Engineer: The target is a polyketide cyclase from Streptomycetaceae, one of the enzymes that help fold reactive polyketide chains into rings. The binder is a nanobody, and residues are numbered straight along each chain.

Target sequence: MVRYVEQVEISASPEAVWAVLTDVQGWRKWTASVELIRILPPAGGSAPSEPTRSFGVDSEAWVKQPKLPGARWRVTVFEPVSSFTWQSQVPGVRSVAAHLLYPHPRGAADPQGTQVTFELRQNGLLAPLAGLLLGRLARRYLAMEAAGLKAYCEAVAPSH

Starting nanobody: EVQLVESGGGLVQPGGSLRLSCAASGFEVYEYIMSWVRQAPGKGLEWVSYITSYSGNTNYADSVKGRFTISRDNSKNTLYLQMNSLRAEDTASYYCARPGPYYKPRDVWGQGTLVTVSS

A model of the two together, with the target as the first chain:
């Protein structure tokens, strides 16, 4: 198993952070680690991606990041204002990405702070090789996601 | 060219309602976080509400939560703010904005629409 973790403190409420974080098709607006995320229609559905398509347990999305092939990710855990987890399977590597929110007030100056944990776990026969070849990139992208989420949330919904 | 144009402001009695509109051109509102921000006379800017891109998740300042509702109509490329149970302290110029993060284009703002809550 290969594992990467990033944590960030955000001066915004858990609700405000959650609203931005779970709008996954908007990630490309606040992190350069994402070129495109598109929520896919349900199995048997016919419509192309909808701008307002819902996102929750069993939702699937196509995710394209720079220098990586696009991949399909499926939501396995969705706990409002608390966490969501999605996973992807490619030959030889199963990836599980978790996003965890904890209220983290920092006194009167920041009464509605939030700690966000980004975790990526990779398993499978080829996971050690993926870790050797792409581990630096994976850590960089996770750091970019954490920093981007912080910057964007604090710009659009500051905790006064 | 990117533009935001607010409308719907005016004079209203306490307890009344107004709906503000923000017509966007030059971009699709559903692709960006869109915000309402207000400035009371002699005061600084106060954010009011936002609606996220795509999924349209909403968030509100504590001072307006439960009274104001942000929404959008993607077919008309228009953002709305429904304001109910208005109070004197809601008197302000209201602006719609497309806030920019640190690595995206700068903020885009409308010219504002004045809301006056007075007997």
């Amino acid at each position: 198993m290969v594992r990467y973790v990033e944590q960030v403190e955000i001066s915004a409420s858990p609700e405000a952070v959650w609203a931005v974080l779970t709008d996954v098709q908007g990630w490309r607006k606040w992190t350069a680690s994402v070129e495109l995320i598109r929520i896919l229609p349900p199995a048997g559905g016919s419509a192309p991606s909808e701008p307002t398509r819902s996102f929750g347990v069993d939702s699937e999305a196509w995710v394209k990041q720079p220098k990586l092939p696009g991949a399909r990710w499926r939501v396995t855990v969705f706990e409002p204002v608390s966490s969501f987890t999605w996973q992807s399977q490619v030959p030889g590597v199963r990836s599980v990405a978790a996003h965890l929110l904890y209220p983290h007030p920092r006194g009167a100056a920041d009464p509605q702070g939030t700690q966000v944990t980004f975790e990526l776990r990779q398993n499978g026969l080829l996971a050690p090789l993926a870790g050797l070849l792409l581990g630096r990139l994976a850590r960089r992208y996770l750091a970019m996601e954490a920093a981007g989420l912080k910057a964007y949330c604090e710009a659009v919904a500051p905790s006064h | 060219e990117v533009q935001l144009v607010e409308s719907g402001g005016g004079l209203v009695q306490p307890g009344g309602s107004l709906r503000l509109s923000c017509a966007a051109s030059g971009f699709e509102v559903y692709e960006y976080i869109m915000s309402w921000v207000r400035q009371a006379p002699g005061k600084g800017l106060e954010w009011v509400s936002y609606i996220t891109s795509y999924s349209g998740n909403t968030n509100y300042a504590d001072s307006v939560k439960g009274r104001f509702t942000i929404s959008r109509d993607n077919s008309k490329n228009t953002l709305y703010l429904q304001m109910n149970s208005l109070r004197a302290e809601d008197t302000a110029s209201y602006y719609c904005a497309r806030p920019g993060p640190y690595y995206k284009p700068r903020d885009v703002w409308g010219q504002g629409t004045l809301v006056t809550v007075s007997s």

How does the starting design sit?

Analyst: All of this is computed: a model predicts the complexes and scores their interfaces, and nothing has been measured. In the modelled pose, CDR2 does most of the work. Tyr50 lies against the target's Ala16, Ala19, Val20, Val156 and Ala157. Ser53 and Ser55 hydrogen-bond to the target's Asp23, Asn57 bonds to Ala19 and Thr22, and Tyr54 reaches Gln25, Gly26, Pro51 and Arg28. From CDR1, Ile33 touches the target's Tyr152 and Val156, while Tyr32 covers its Lys29. CDR3 adds lighter contacts through Pro99, on Val156, and Pro101, on Lys29.

Engineer: The first round is in CDR1: glutamate 31 to proline. What does the glutamate do?

Analyst: It only grazes the target's Lys29. The swap scores far below the parent, so the starting design stays. With Pro31 the model finds no pose it trusts, so there are no new contacts to read. A likely reason is that proline removes a negative charge near a lysine and also stiffens the loop.

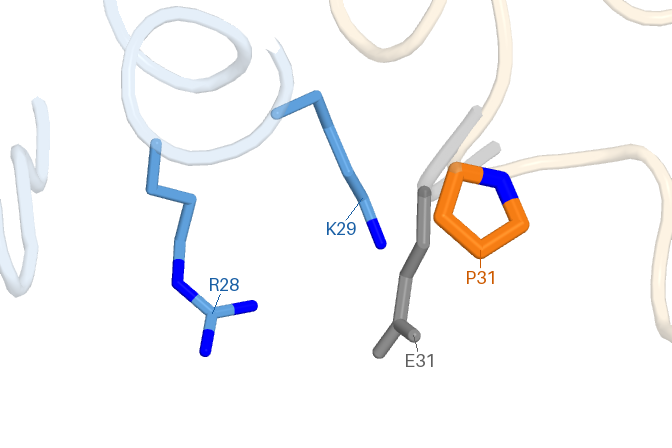
Glutamate 31 to proline, with the target's Arg28 and Lys29; the old side chain is gray, the new one orange and the target's residues blue. In every panel, a dashed line is a polar contact in that particular model; the discussion ignores those that don't recur across predictions.

Engineer: Next, in CDR2, tyrosine 54 to arginine. The tyrosine lies on the target's Gln25, Gly26 and Pro51 and hydrogen-bonds to its Arg28.

Analyst: This is predicted to weaken binding severely, and the parent is unchanged. The model no longer places the complex with confidence. Arginine brings a positive charge towards the target's own Arg28 and gives up the aromatic ring, which probably accounts for at least part of the loss.

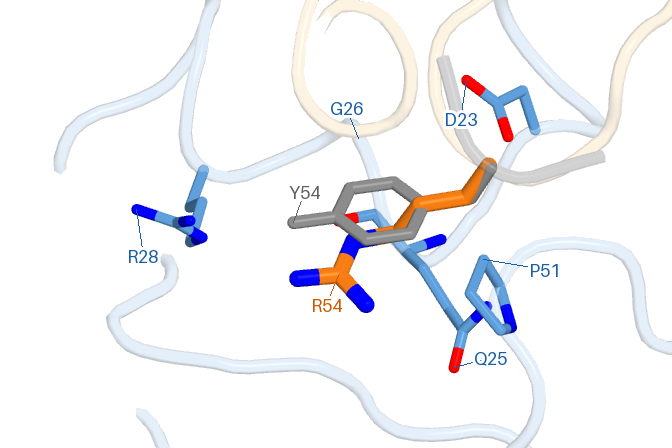
Tyrosine 54 to arginine, the variant laid onto the earlier design's pose, with the target's Asp23, Gln25, Gly26, Arg28 and Pro51.

Engineer: Now CDR3: tyrosine 103 to arginine. Is that tyrosine in contact?

Analyst: Only lightly, at the target's Arg28 and Lys29. The swap is predicted to impair binding, though not as drastically as the previous two, and the parent stands. Arg103 makes no steady contact with the target. Like charges offer a plausible reason, since a third positive group has little to gain beside an arginine and a lysine.

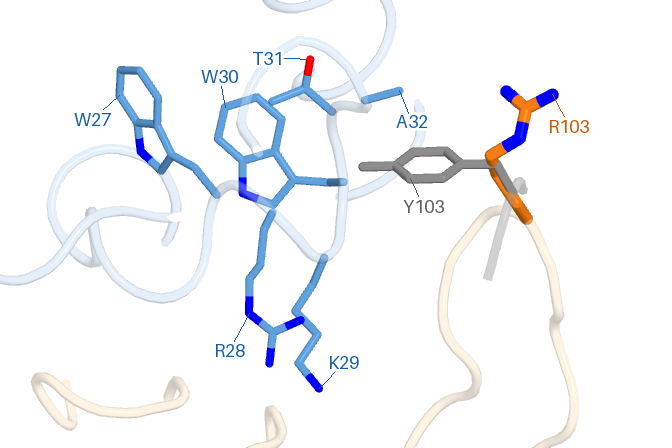
Tyrosine 103 to arginine, with the target's Trp27, Arg28, Lys29, Trp30, Thr31 and Ala32.

Engineer: Back to CDR2, tyrosine 50 to arginine.

Analyst: Tyr50 is central. Its side chain hydrogen-bonds to the backbone of the target's Ala16, and its ring rests on Ala19, Val20, Val156 and Ala157. With arginine there, the complex is predicted to be strongly destabilized, and the design is not carried forward. No reliable pose remains. The surroundings are mostly small and nonpolar, so a charged side chain probably pays a price that an aromatic one avoids.

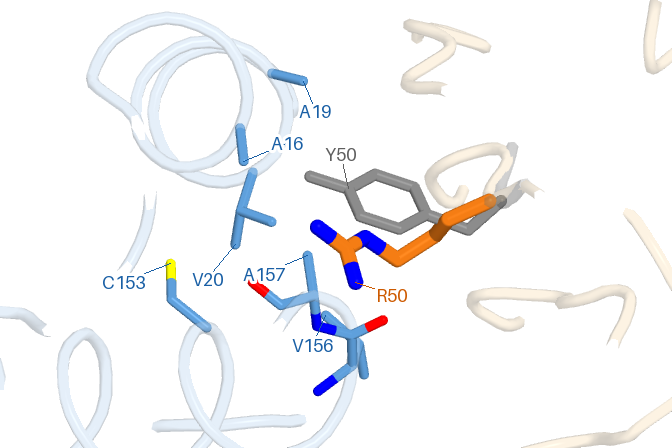
Tyrosine 50 to arginine, the variant laid onto the earlier design's pose, with the target's Ala16, Ala19, Val20, Cys153, Val156 and Ala157.

Engineer: Serine 53 to tyrosine, also in CDR2. What does the serine hold?

Analyst: The target's Asp23, twice: once through its backbone and once through its side chain. The tyrosine version falls far below the parent, which stays in place. The predicted binding mode is lost. Tyrosine also has a hydroxyl, so size is the likelier problem: a bulky ring replaces one of the smallest side chains, right where the loop meets the target.

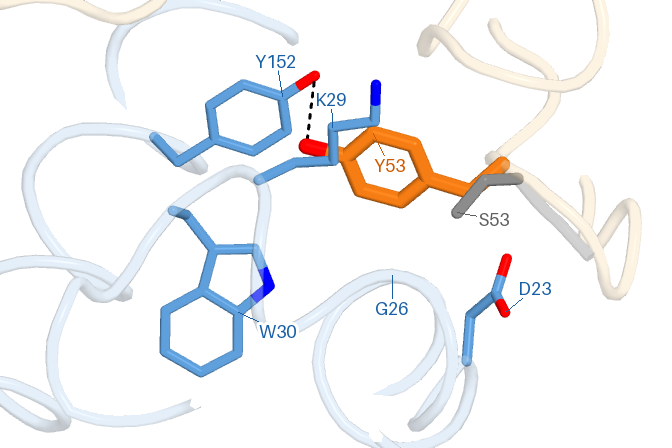
Serine 53 to tyrosine, with the target's Asp23, Gly26, Lys29, Trp30 and Tyr152.

Engineer: Tyrosine 54 again, this time to phenylalanine. That keeps the ring and removes only the hydroxyl.

Analyst: Yes, so it tests the hydrogen bond to the target's Arg28 quite directly. The swap scores below the parent, a clear loss but a smaller one than arginine's, and Tyr54 is retained. Phe54 still lies on the target's Gln25 and Gly26, but the bond to Arg28 and the contact with Pro51 are gone. The hydroxyl therefore seems to matter in its own right.

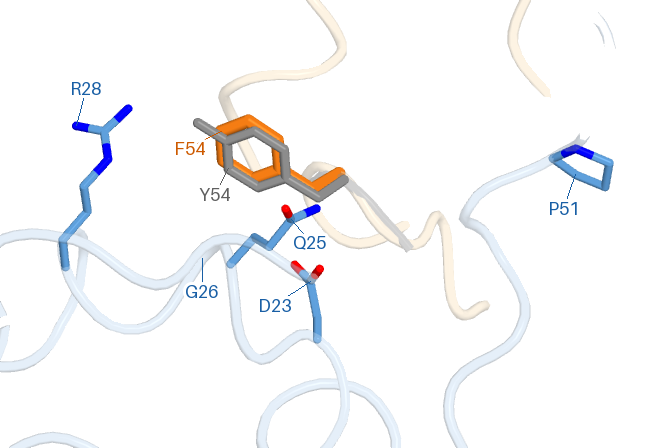
Tyrosine 54 to phenylalanine, with the target's Asp23, Gln25, Gly26, Arg28 and Pro51.

Engineer: And tyrosine 50 to histidine? That is still a ring, but a smaller and more polar one.

Analyst: The parent's Tyr50 has the same contacts as before: a bond to the backbone of Ala16 and a nonpolar bed of Ala19, Val20, Val156 and Ala157. Histidine is predicted to impair binding severely, so the parent holds. Again the model commits to no pose. Being aromatic is apparently not enough here, and the smaller, more polar ring probably fills this nonpolar patch poorly.

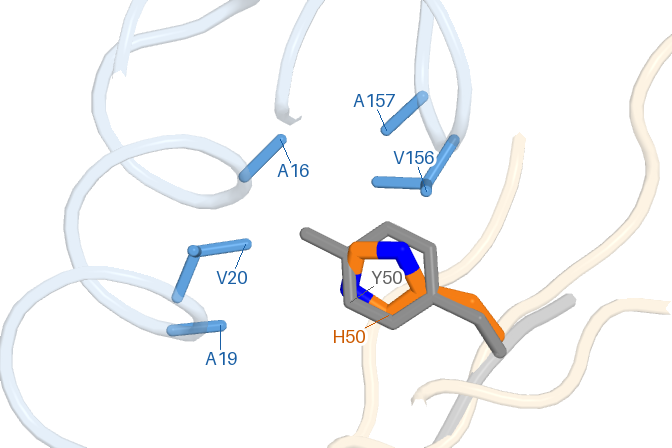
Tyrosine 50 to histidine, with the target's Ala16, Ala19, Val20, Val156 and Ala157.

Engineer: Asparagine 57 to phenylalanine, towards the end of CDR2.

Analyst: Asn57 uses its side chain to bond to the backbone of the target's Ala19 and to Thr22, and it also rests on Ala19. The swap is predicted to weaken binding, and it is dropped. Phe57 merely brushes Ala19 and Thr22. Elsewhere, Glu31 gains a salt bridge with the target's Lys29, Ile33 a backbone bond to Tyr152, and Trp47 a bond to the backbone of Val156, while Tyr50 and Asn59 each lose a contact. Those gains don't make up the deficit, perhaps because phenylalanine cannot replace the amide's hydrogen bonds.

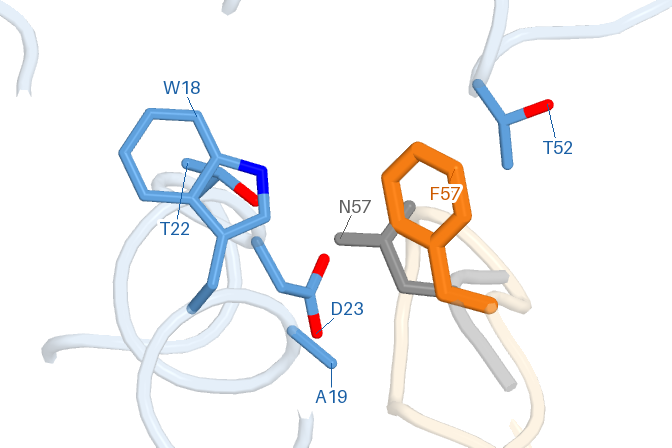
Asparagine 57 to phenylalanine, with the target's Trp18, Ala19, Thr22, Asp23 and Thr52.

Engineer: Isoleucine 33 to leucine, in CDR1. The two side chains have the same atoms, differently branched.

Analyst: Ile33 sits against the target's Tyr152 and Val156. Leucine scores above the parent and becomes the new parent. Leu33 touches the same two residues, and the one listed gain is next door, where Glu31 now makes a backbone hydrogen bond to the target's Lys29. The changed branching may suit the nonpolar contact better, but the contacts explain little of the improvement.

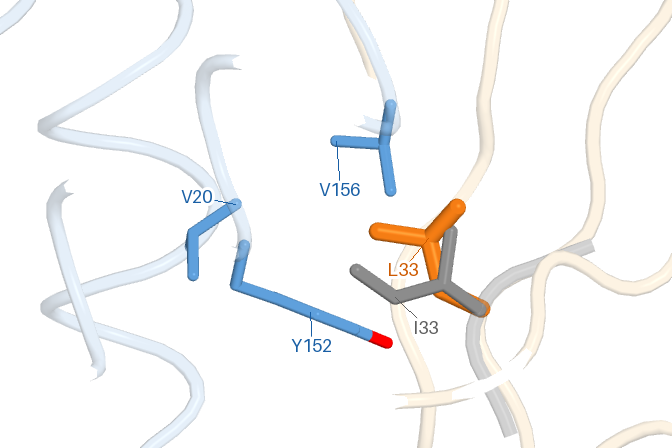
Isoleucine 33 to leucine, with the target's Val20, Tyr152 and Val156.

Engineer: With Leu33 in the parent, tyrosine 54 to leucine.

Analyst: In this parent, Tyr54 lies on the target's Gln25 and Gly26 and bonds to Arg28. The complex is predicted to be greatly destabilized by the swap, so Tyr54 remains. No dependable pose comes back. Leucine lacks both the ring and the hydroxyl. Phenylalanine, which lacks only the hydroxyl, loses less, so the ring probably contributes too.

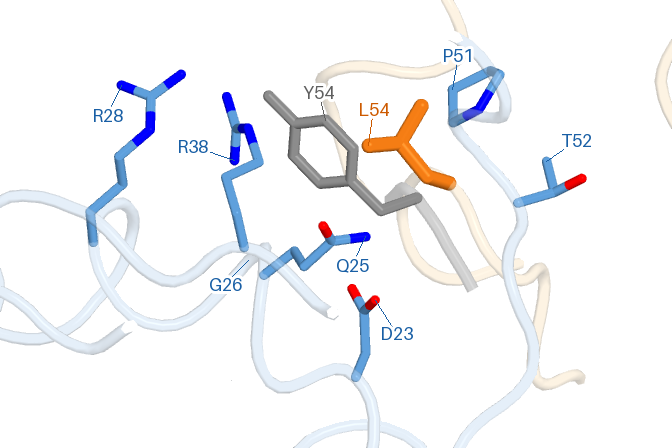
Tyrosine 54 to leucine, the variant laid onto the earlier design's pose, with the target's Asp23, Gln25, Gly26, Arg28, Arg38, Pro51 and Thr52.

Engineer: Over to CDR3, proline 99 to serine. The proline rests on the target's Val156.

Analyst: This swap is predicted to strengthen binding, and Ser99 joins Leu33 in the parent. Yet Ser99 itself does little, just skimming the target's Tyr152 and Val156. The gains lie further along the loop: Tyr102 forms a backbone-to-backbone hydrogen bond with Lys29, and Pro105 comes to rest on Ala155. Losing a rigid proline may let CDR3 settle more closely.

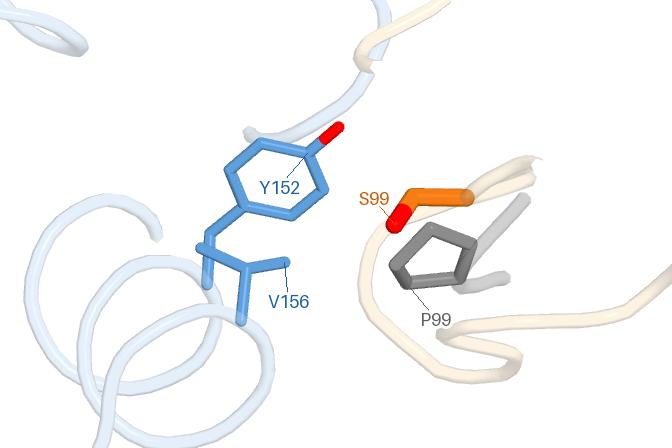
Proline 99 to serine, with the target's Tyr152 and Val156.

Engineer: Serine 55 to lysine, in CDR2. Like Ser53, this serine bonds to the target's Asp23 through both backbone and side chain.

Analyst: It scores far below the parent and goes no further. Lys55 keeps the backbone bond and the contact with Asp23 and adds one with the target's Phe55, but the side-chain hydrogen bond disappears. A positive charge beside an aspartate might be expected to help, so the contacts don't really explain a loss this large.

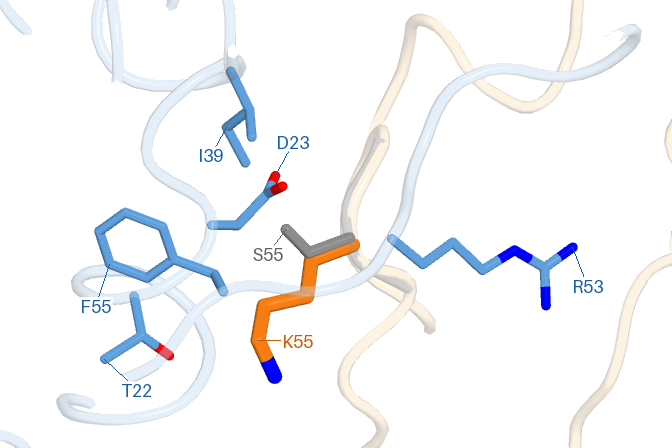
Serine 55 to lysine, with the target's Thr22, Asp23, Ile39, Arg53 and Phe55.

Engineer: Asparagine 57 to arginine. It is polar, but longer and charged.

Analyst: The asparagine still bonds to the backbone of the target's Ala19 and to Thr22. Arginine is predicted to impair binding, and the parent keeps its asparagine. Arg57 touches Ala19 and Thr22 and retains the bond to Thr22, but not the one to Ala19's backbone. Phenylalanine loses that bond too, so it looks important at this position.

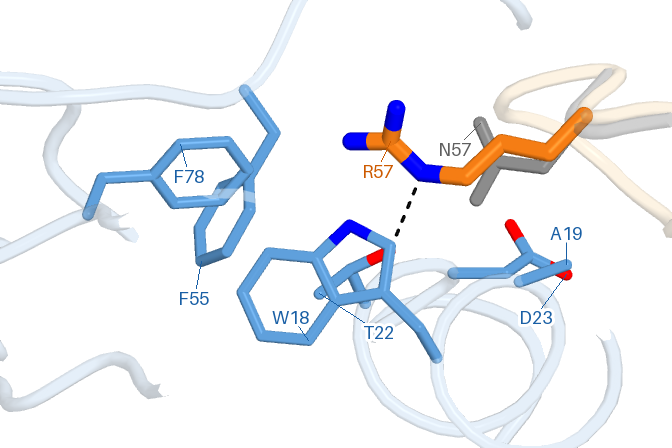
Asparagine 57 to arginine, with the target's Trp18, Ala19, Thr22, Asp23, Phe55 and Phe78.

Engineer: Then asparagine 57 to glutamine, the same amide on a longer arm?

Analyst: It scores level with the parent, which is kept. Gln57 reproduces every contact of the asparagine: the bonds to Ala19's backbone and to Thr22, and the packing on Ala19. There are small extras, with Trp47 bonding to the backbone of Val156, Tyr50 touching Ala16 and Ser99 touching Tyr152, but no predicted benefit follows. The amide seems to be what counts, with some tolerance in length.

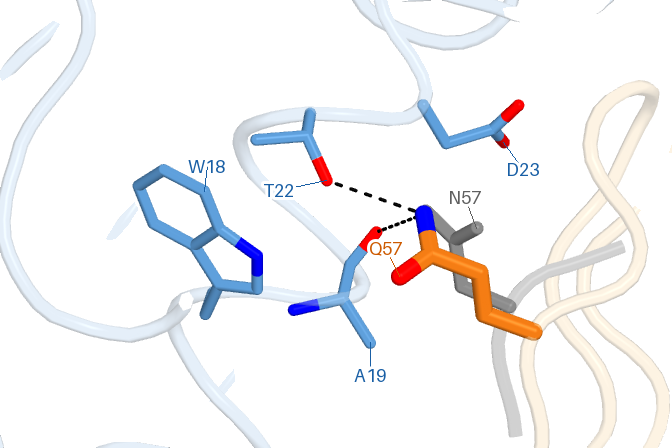
Asparagine 57 to glutamine, with the target's Trp18, Ala19, Thr22 and Asp23.

Engineer: Serine 53 to methionine. The serine's double hold on Asp23 is still there?

Analyst: It is, through backbone and side chain. Methionine is predicted to weaken binding, and Ser53 stays. Met53 keeps the backbone bond and spreads over the target's Gly26, Lys29 and Tyr152, while neighbouring Thr52 picks up a bond to Asp23. Even so, the design loses ground. Methionine is larger and has no hydroxyl to offer the aspartate, which may outweigh the added contact.

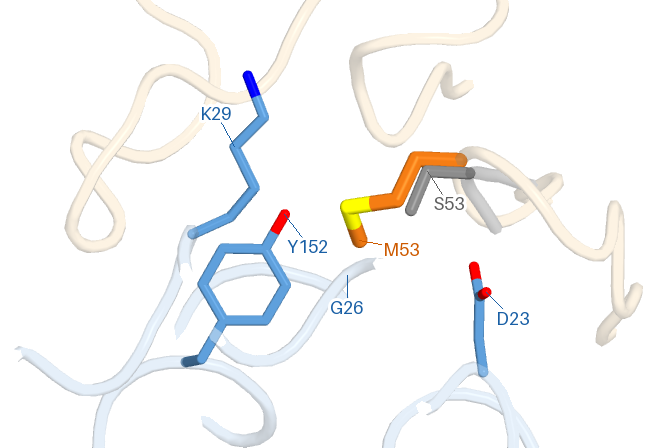
Serine 53 to methionine, with the target's Asp23, Gly26, Lys29 and Tyr152.

Engineer: Position 99 once more: serine 99 to leucine. The serine only skims Tyr152 and Val156.

Analyst: Leucine scores above the parent and takes its place, alongside Leu33. Leu99 packs firmly against the target's Tyr152, Ala155 and Val156. Tyr50 now also touches Ala16, and Tyr102 spreads over Lys29 and Thr31, while Pro105 lets go of Ala155. A nonpolar side chain facing a largely nonpolar patch is the likely source of the gain.

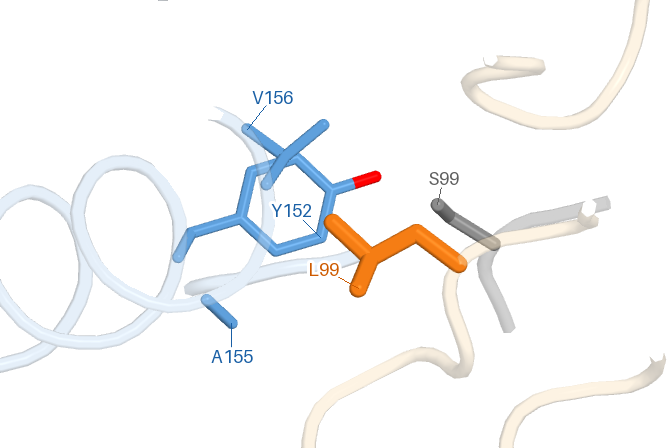
Serine 99 to leucine, with the target's Tyr152, Ala155 and Val156.

Engineer: Leucine 33 to tyrosine, in CDR1. The leucine touches Tyr152 and Val156.

Analyst: The swap is predicted to destabilize the complex, so Leu33 stays. Tyr33 reaches the target's Val20 and Tyr152 but leaves Val156. Two hydrogen bonds appear in CDR3, from Gly100's backbone to Tyr152 and from Arg106 to the backbone of Val156. Against that, Tyr50 loses its packing on Ala16, Ala19 and Val20. The larger ring probably crowds Tyr50 out of its place.

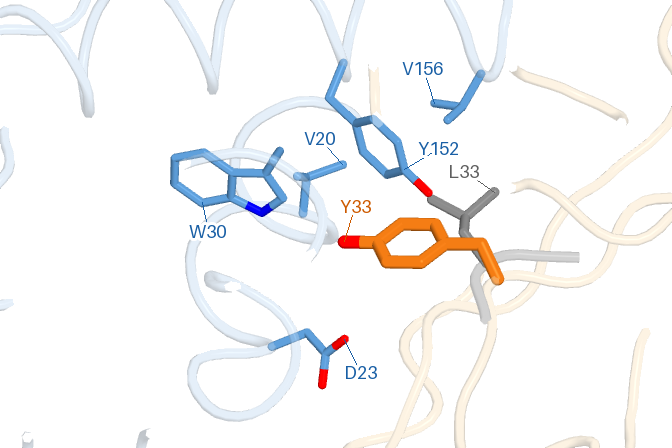
Leucine 33 to tyrosine, with the target's Val20, Asp23, Trp30, Tyr152 and Val156.

Engineer: Serine 35 to isoleucine, at the end of CDR1. Does that serine touch the target at all?

Analyst: Not steadily. The isoleucine version scores below the parent and is set aside. Ile35 just reaches the target's Val156, and Pro105 regains Ala155, but Pro101 comes off Lys29. The added bulk may disturb the neighbouring loops, though these small shifts don't settle the matter.

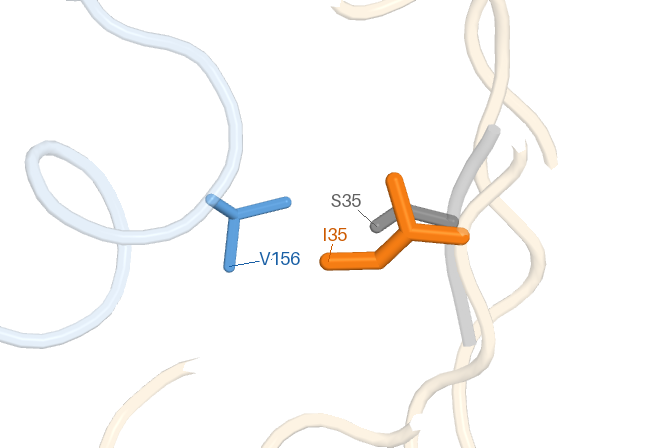
Serine 35 to isoleucine, with the target's Val156.

Engineer: That is the last round. Which design comes out on top?

Analyst: The parent carrying two changes from the start: isoleucine 33 to leucine, and proline 99 to leucine by way of serine. It scores far above the starting design, and the model is confident of its predicted interface. Whether it binds in reality is unknown.

Final nanobody: EVQLVESGGGLVQPGGSLRLSCAASGFEVYEYLMSWVRQAPGKGLEWVSYITSYSGNTNYADSVKGRFTISRDNSKNTLYLQMNSLRAEDTASYYCARLGPYYKPRDVWGQGTLVTVSS

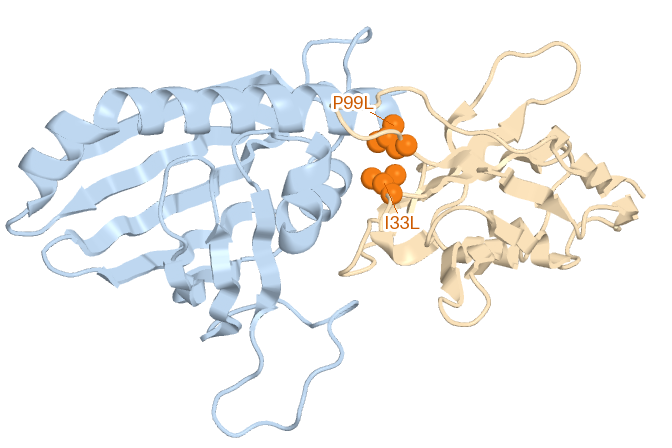
The whole final complex, target pale blue and binder pale orange, with the side chains that differ from the start as orange spheres.

Engineer: So what does this target want from a binder?

Analyst: The predictions favor four things.

First, a tyrosine at position 50, set among Ala16, Ala19, Val20 and Val156. Arginine and histidine both fail badly there in the model.

Second, a small, hydrogen-bonding CDR2 around the target's Asp23. Serine is the best residue tried at 53 and 55; tyrosine or methionine at 53, and lysine at 55, all cost predicted binding. Position 57 wants a side-chain amide that can reach Ala19's backbone and Thr22, and asparagine and glutamine serve equally well.

Third, a tyrosine at 54, for both ring and hydroxyl. Phenylalanine gives up some predicted binding, leucine and arginine far more.

Fourth, compact nonpolar side chains facing Tyr152 and Val156. Leucine is the best tried at both 33 and 99, while tyrosine at 33 appears to disturb Tyr50. At 99, the move away from proline and the move to leucine each help.

As for what to avoid, extra positive charge near the target's Arg28 and Lys29 looks unhelpful, judging by arginine at 54 and 103. Proline at 31 and isoleucine at 35 also lose ground, but with one swap tried at each, those lessons are tentative.